Researcher: The target is a MobA-like NTP transferase domain-containing protein from Chloroflexota.

Target sequence: MEASPVKESIARVAGVILAAGASTRLDGLKQLMTFRRRPLVIHSVETALEGHLDPVVVVVGPEGEAVKNALMHHPVHIVENTEPGRGQSSSVHLGLESVQDQVEAVIFLLADMPLVKPDLLKALVEQHRRSLAPVIAPFAQGKRGNPVLFDRRTFHSLREVKGDQGGRAIFSHYPVVQLEWDDSVLFDVDSEEDLRKMREME

Starting minibinder: QIEFDKDKYTLLVEKDGDLVFHKIYNPDGKLVFVMEFPDKLNITPDETIAIFSRFLNVSPSDVTITKDDVSQ

Folding the sequences together gives this model.
Amino acid sequence: MEASPVKESIARVAGVILAAGASTRLDGLKQLMTFRRRPLVIHSVETALEGHLDPVVVVVGPEGEAVKNALMHHPVHIVENTEPGRGQSSSVHLGLESVQDQVEAVIFLLADMPLVKPDLLKALVEQHRRSLAPVIAPFAQGKRGNPVLFDRRTFHSLREVKGDQGGRAIFSHYPVVQLEWDDSVLFDVDSEEDLRKMREME
Amino acid sequence: QIEFDKDKYTLLVEKDGDLVFHKIYNPDGKLVFVMEFPDKLNITPDETIAIFSRFLNVSPSDVTITKDDVSQ
């Protein structure tokens, strides 16, 4: 009689930080602009690590040496996207490919949303564990926000998306569970004014 | 016009084109949970309530379903 190799496993949820679409509008890469004396990208990386995402992957663009240097002492994997001009979907593909065989789900984090906290990531993971919903997002003020969790059932669809929509392109094919959250899930840094607003919220 | 039960959560069904929304409001009338899905998936309010109940530890009997009038 064969023994079943069934083994309870801890559900691994990867964190993929999308940092390849850098803008230079603020005298450098947007991900390296600072908030609370640290580059924006570092906030997202530390949030993923404190949220117990594993593995944590950062997708950087072709001129991402400064981002790589800022991350050199963080326990993360770096993936380079040499063609980020093809839209956010190319970074999603590369990040997903690096983790898809190891995890039950992936959370895509944006490098320009430094107000997102680990508690949100923990809530997304817990909702996934309890319901196995294929897509889980936060919402605030009636608007869907970021970051978004994608169950492994969606990975084949994520590999087929094109252009600038990234993971949003698959929302029309899957149920999307949305959890009420604070406004941090809607706030991204795109300009000097956004930096000023964010610093005043401190 | 939608009335919220002061002692229970309320599930409202809304449609927008090919998309269906199951919106759950707490007893104070605040939107706290949304299931958004393509109409062709035929997800029932009871299926949404099961997912919501497991996450928030709320009994399914504490959720009232309110029909939206879509036969206009």
């Amino acid at each position: 009689m064969e023994a079943s190799p069934v083994k309870e496993s801890i559900a691994r949820v990867a964190g993929v930080i999308l940092a390849a679409g850098a803008s230079t509008r603020l005298d450098g890469l947007k991900q390296l602009m600072t908030f609370r004396r640290r580059p924006l990208v570092i906030h997202s990386v530390e949030t993923a690590l404190e949220g117990h995402l594993d593995p944590v992957v950062v997708v950087v663009g072709p001129e991402g040496e400064a981002v790589k240097n800022a991350l050199m002492h963080h326990p993360v994997h770096i993936v380079e996207n040499t063609e980020p001009g093809r839209g956010q979907s190319s970074s999603v593909h590369l990040g997903l490919e690096s983790v898809q065989d190891q995890v039950e789900a992936v959370i895509f984090l944006l490098a320009d949303m430094p107000l997102v906290k680990p508690d949100l990531l923990k809530a997304l993971v817990e909702q996934h564990r309890r319901s196995l919903a294929p897509v889980i997002a936060p919402f605030a003020q009636g608007k869907r926000g970021n970051p978004v969790l994608f169950d492994r059932r969606t990975f084949h669809s994520l590999r087929e998306v094109k252009g600038d929509q990234g993971g949003r392109a698959i929302f029309s094919h899957y149920p999307v569970v949305q959890l009420e959250w604070d406004d941090s899930v809607l706030f991204d840094v795109d300009s000097e004014e956004d930096l000023r607003k964010m610093r005043e919220m401190e | 016009q939608i009335e919220f039960d002061k002692d229970k959560y309320t599930l409202l069904v809304e449609k927008d084109g090919d998309l269906v929304f199951h919106k759950i409001y707490n007893p104070d009338g605040k939107l706290v949970f949304v299931m958004e899905f393509p109409d062709k998936l035929n997800i029932t309010p009871d299926e949404t309530i099961a997912i919501f109940s497991r996450f928030l530890n709320v009994s399914p009997s504490d959720v009232t379903i309110t029909k939206d009038d879509v036969s206009q």

All structures and binding effects here are computed, and none has been tested experimentally.

Is the V34→I + M35→L version a better binder than the starting design?

Modeller: Yes, it is predicted to be better. Both positions lie in the binder's third strand and keep their partners. I34 rests against target F139 and Q178, forming a backbone hydrogen bond with the latter, while L35 meets target P175 and V177. The new hydrophobic shapes may fit more snugly, though neither can be credited alone. This candidate becomes the parent sequence.

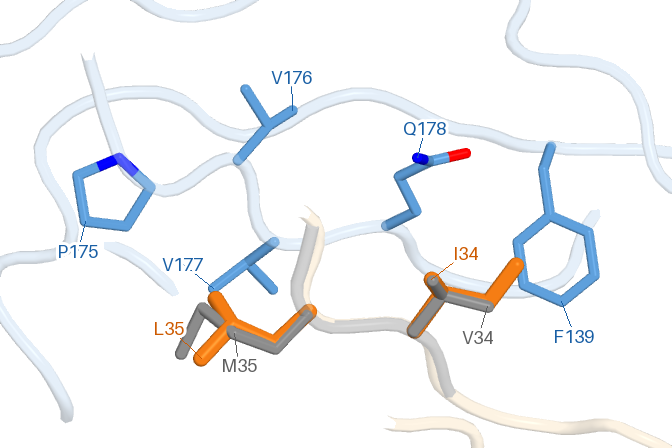
V34→I + M35→L, with old side chains gray, new ones orange, and target residues, including F139, P175, V177 and Q178, blue. Here and below, any dashes link polar atoms that lie close in one sampled model; only those that persist from model to model count as bonds in the text.

Researcher: How does the F37→E substitution alter the interaction?

Modeller: It leaves the modelled interaction about the same. Glutamate lies against target P175 as phenylalanine does, so this strand position seems not to need a ring. F37 stays.

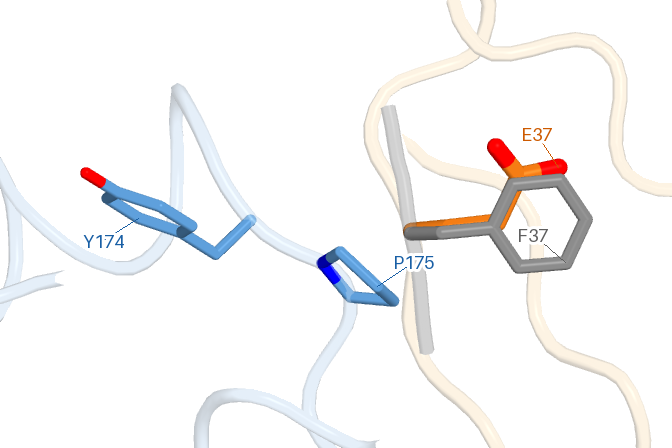
F37→E beside target Y174 and P175.

Researcher: Does the F55→M candidate gain or lose affinity?

Modeller: It gains predicted affinity. In the binder's first helix, phenylalanine touches target E126, Q127 and L179. Methionine gives up E126, adds S131 and V177, and hydrogen-bonds through its backbone to Q127. Its flexible chain may settle more easily between the target's helix and strand. M55 joins the parent sequence.

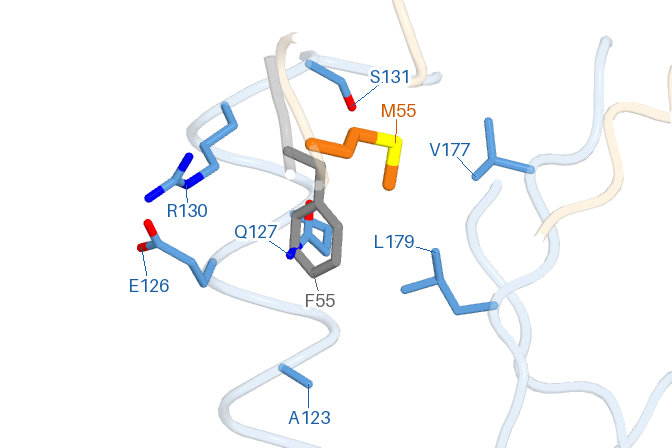
F55→M among target E126, Q127, S131, V177 and L179.

Researcher: Suppose H22→K is present. Is the binder poorer?

Modeller: No, it should be about as good. Neither residue at this second-strand position contacts the target consistently. Elsewhere, binder R54 and N57 gain contact with target S131 and R130 respectively, while binder M55 loses S131, V177 and L179. These shifts may offset each other. H22 stays.

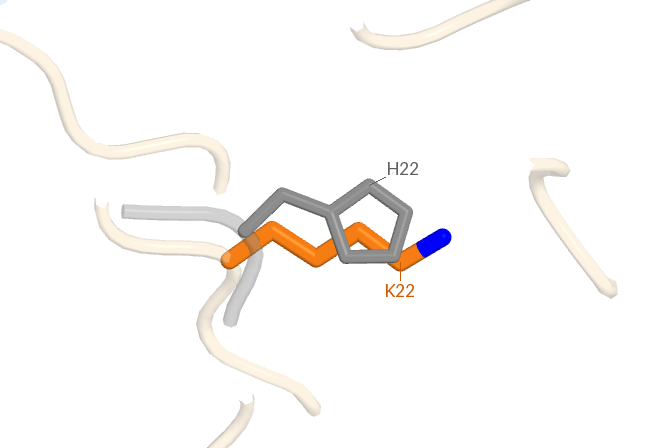
H22→K, with no target residue near enough to be drawn.

Researcher: Does E36→R improve binding?

Modeller: No, predicted binding is worse. On the binder's third strand, E36 forms a salt bridge with target R144. Arginine keeps the hydrogen bonds to target V176 and Q178 but puts a positive charge beside R144, which probably repels it. The binder shifts, its K30 losing a salt bridge to target E180 and its L31 leaving target F139. E36 stays.

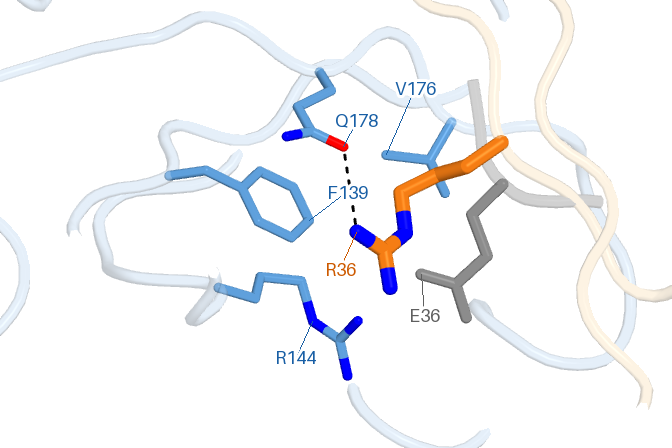
E36→R near target F139, R144, V176 and Q178.

Researcher: Is I34→L + E36→R a better binder than the parent sequence?

Modeller: No, it is predicted to be far poorer and is dropped. It has no reliable placement on the target, so its contacts cannot be read. Since R36 alone does less harm, leucine may compound the charge problem by disturbing the fit against target F139 and Q178.

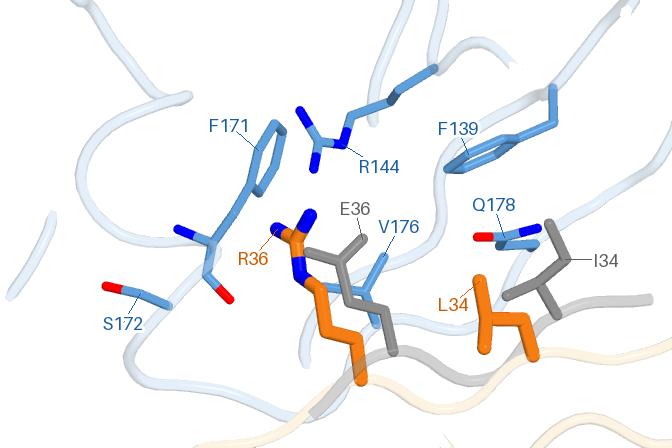
I34→L + E36→R with target F139, R144, V176 and Q178.

Researcher: What does I34→V + P38→R do to the interaction?

Modeller: The computed interaction is essentially unaltered. Valine preserves isoleucine's contacts with target F139 and Q178. At the strand's end, arginine touches target S172 where proline touches H173, and binder L41 moves from target P175 to Y174. The pair seems tolerated but is not carried forward.

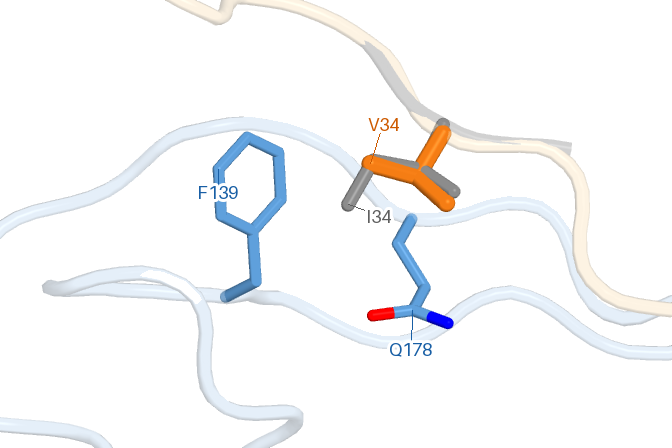
I34→V against target F139 and Q178.

Researcher: Is affinity gained or lost with F37→I?

Modeller: Neither; predicted affinity is about level. Isoleucine lacks the ring's steady contact with target P175, which again suggests that this side chain contributes little. The parent sequence stands.

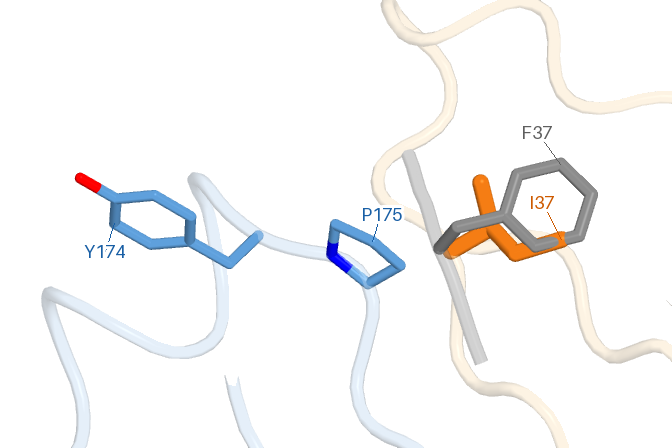
F37→I near target Y174 and P175.

Researcher: Would R54→N make this a poorer binder?

Modeller: No, it is expected to do about as well. Both residues hydrogen-bond from the binder helix's backbone to target R130, and asparagine also bonds to R130's backbone. Binder N57 gains a bond to R130 too, while binder M55 loses target L179. Arginine's charge appears dispensable, but R54 stays.

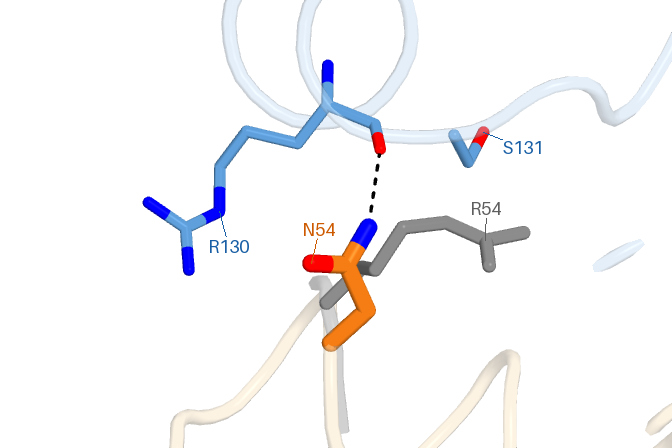
R54→N beside target R130 and S131.

Researcher: Does P38→K + L56→I improve binding?

Modeller: No, the prediction is roughly neutral. Lysine trades target H173 for S172, and helix position 56 goes from grazing target Q127 to grazing R130. Binder L41 swaps target P175 for Y174, and binder M55 loses its bond to Q127. These look like peripheral adjustments, and neither substitution is kept.

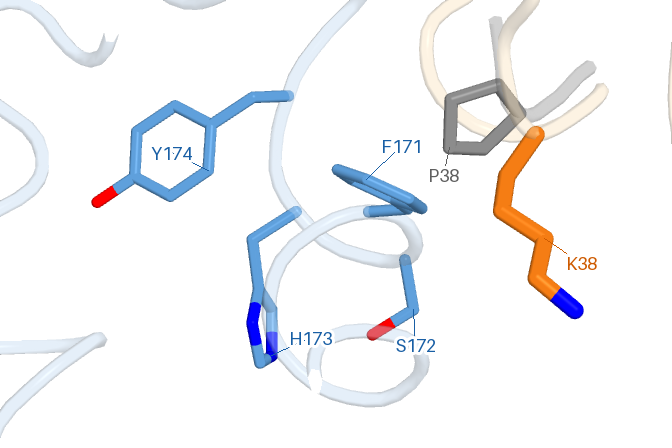
P38→K near target S172, H173 and Y174.

Researcher: Is the E36→Y candidate better than the parent sequence?

Modeller: No, it is a far poorer binder in the prediction. Tyrosine keeps the backbone pairing with target V176, but replaces the R144 salt bridge with a hydrogen bond and touches Q178 without bonding to it. Binder I34 also loses its packing against Q178, and binder M55 its bond to target Q127. A bulky neutral ring seems a poor stand-in for the carboxylate, so E36 remains.

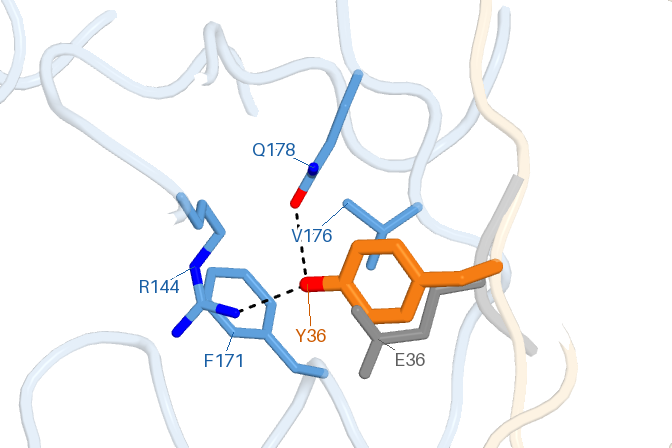
E36→Y with target R144, V176 and Q178.

Researcher: How does V32→L + M55→I alter the interaction?

Modeller: The modelled interaction is diminished. Position 32, in the third strand, keeps its backbone bond with target E180. I55 still touches target S131 but loses Q127, V177 and L179, and its backbone bonds to R130 instead. The shorter, branched chain may lack reach, though this pair alone cannot assign blame. The candidate is set aside.

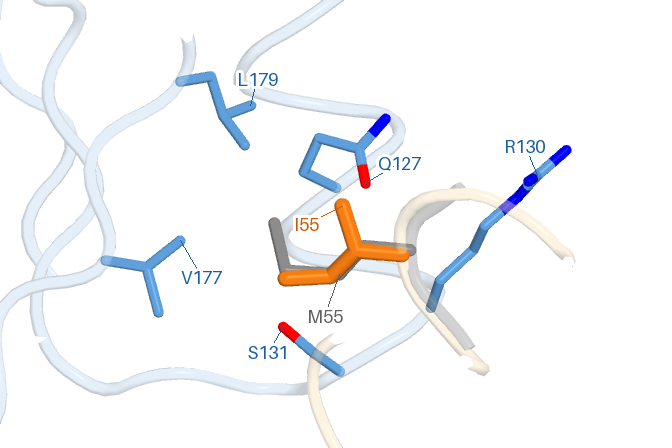
M55→I among target Q127, R130, S131, V177 and L179.

Researcher: Tell me whether L35→F gains or loses affinity.

Modeller: It loses predicted affinity. Leucine here rests on target V177, whereas phenylalanine spreads across P175, V176 and V177. Binder E36 gains packing against V176, but binder I43 loses P175. The ring may crowd its neighbours despite touching more of the target. L35 stays.

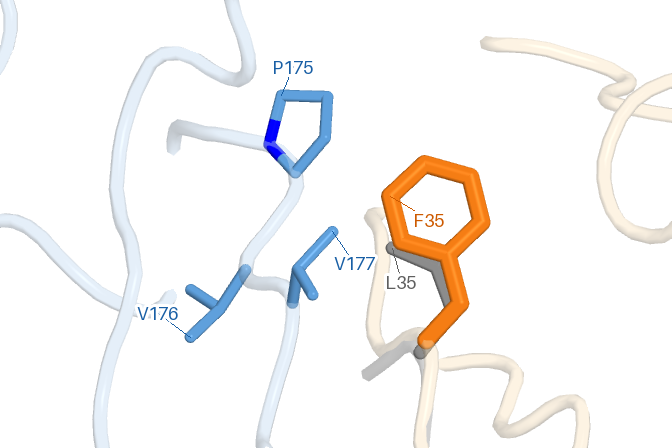
L35→F over target P175, V176 and V177.

Researcher: Suppose V32→L is present alone. Is the binder poorer?

Modeller: No, it is predicted to be better, and L32 enters the parent sequence. The contacts do not explain why: the backbone bond with target E180 persists, while binder F33, P38 and M55 lose target V177, H173 and L179 respectively. The result does point to I55 as the liability in the earlier pair.

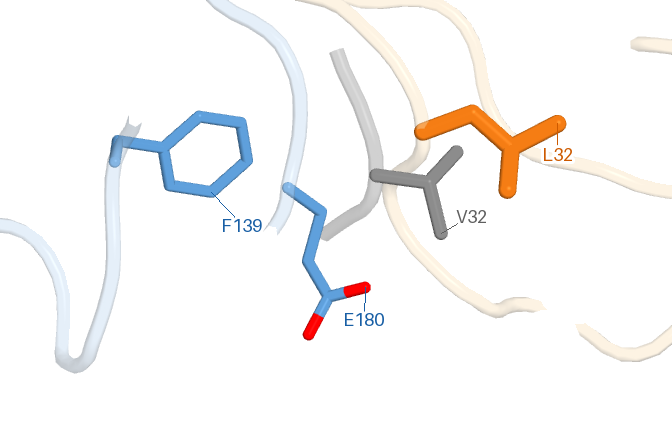
V32→L near target F139 and E180.

Researcher: Does F33→Y improve binding?

Modeller: No, the computed effect is about neutral. Either ring on this third-strand position lies against target L179, and the added hydroxyl finds no bonding partner on the target. F33 stays.

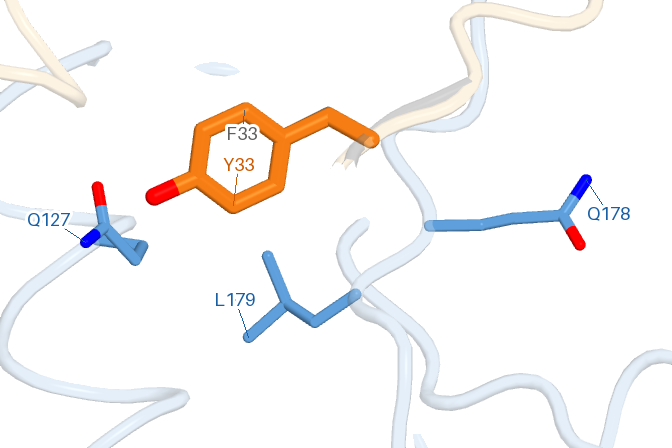
F33→Y with target Q127, Q178 and L179.

Researcher: Is the L31→Q version a better binder?

Modeller: No, it is expected to be poorer. In the loop before the third strand, leucine sits against target F139, whereas glutamine only brushes F139 and E180. Binder F33 gains target Q127, but binder K30 loses its salt bridge to E180. A polar amide probably covers the aromatic ring less well, and L31 is retained.

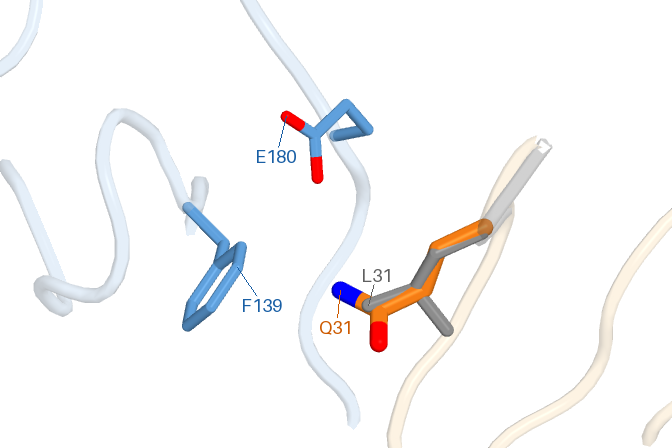
L31→Q beside target F139 and E180.

Researcher: How does L31→Y change the interaction?

Modeller: The predicted interaction is greatly diminished, and no dependable binding arrangement emerges. With no new contacts to inspect, I can only infer that tyrosine is too bulky or polar for leucine's place against target F139. L31 stays.

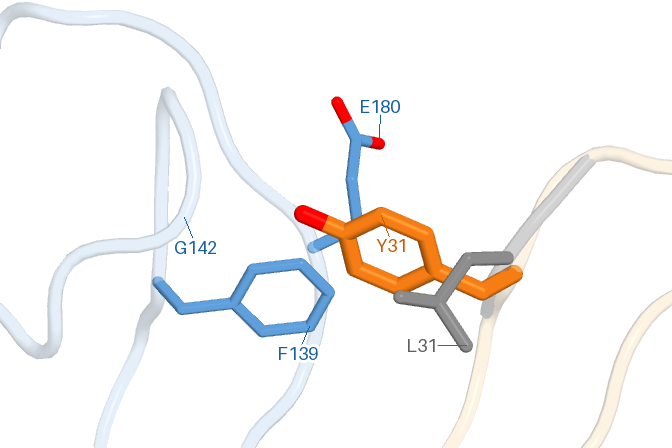
L31→Y laid onto the parent's pose, with target F139, G142 and E180.

Researcher: Does R54→Q gain or lose affinity?

Modeller: It loses affinity in the model and is not kept. Arginine hydrogen-bonds to the backbone of target R130, while glutamine merely skims R130 and S131, although binder P38 regains target H173. Asparagine, also uncharged, makes that bond and is tolerated, so the lost bond is a likelier cause than the lost charge.

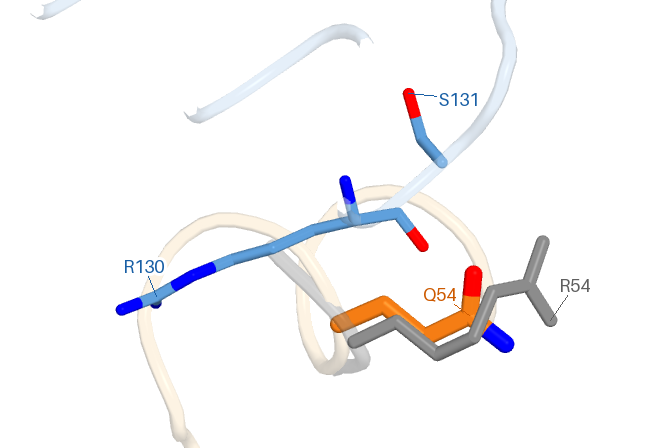
R54→Q beside target R130 and S131.

Researcher: Which design is best overall?

Modeller: The one carrying V32→L + V34→I + M35→L + F55→M. It is predicted to bind far better than the start, with a confidently modelled interface.

Final sequence: QIEFDKDKYTLLVEKDGDLVFHKIYNPDGKLLFILEFPDKLNITPDETIAIFSRMLNVSPSDVTITKDDVSQ

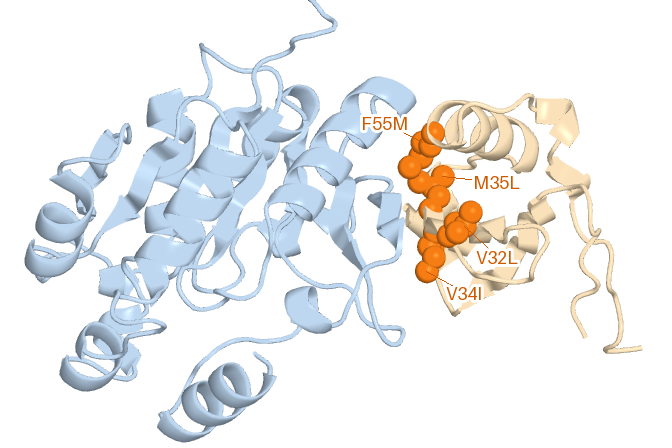
The final complex, with the target pale blue, the binder pale orange and side chains that differ from the start as orange spheres.

Researcher: What does this target want from a binder?

Modeller: The predictions favor a strand whose backbone pairs with target E180, Q178 and V176 through binder positions 32, 34 and 36. Glutamate at 36 complements target R144. Aliphatic side chains suit the surrounding positions: binder L31 and I34 against target F139, binder L35 against target P175 and V177, and leucine at 32. In the binder's helix, they favor flexible methionine at 55 and a residue at 54 that hydrogen-bonds to target R130. Binder positions 33, 37 and 38 tolerate the substitutions tried.

They argue against arginine or tyrosine at 36, glutamine or tyrosine at 31, phenylalanine at 35, isoleucine at 55 and glutamine at 54.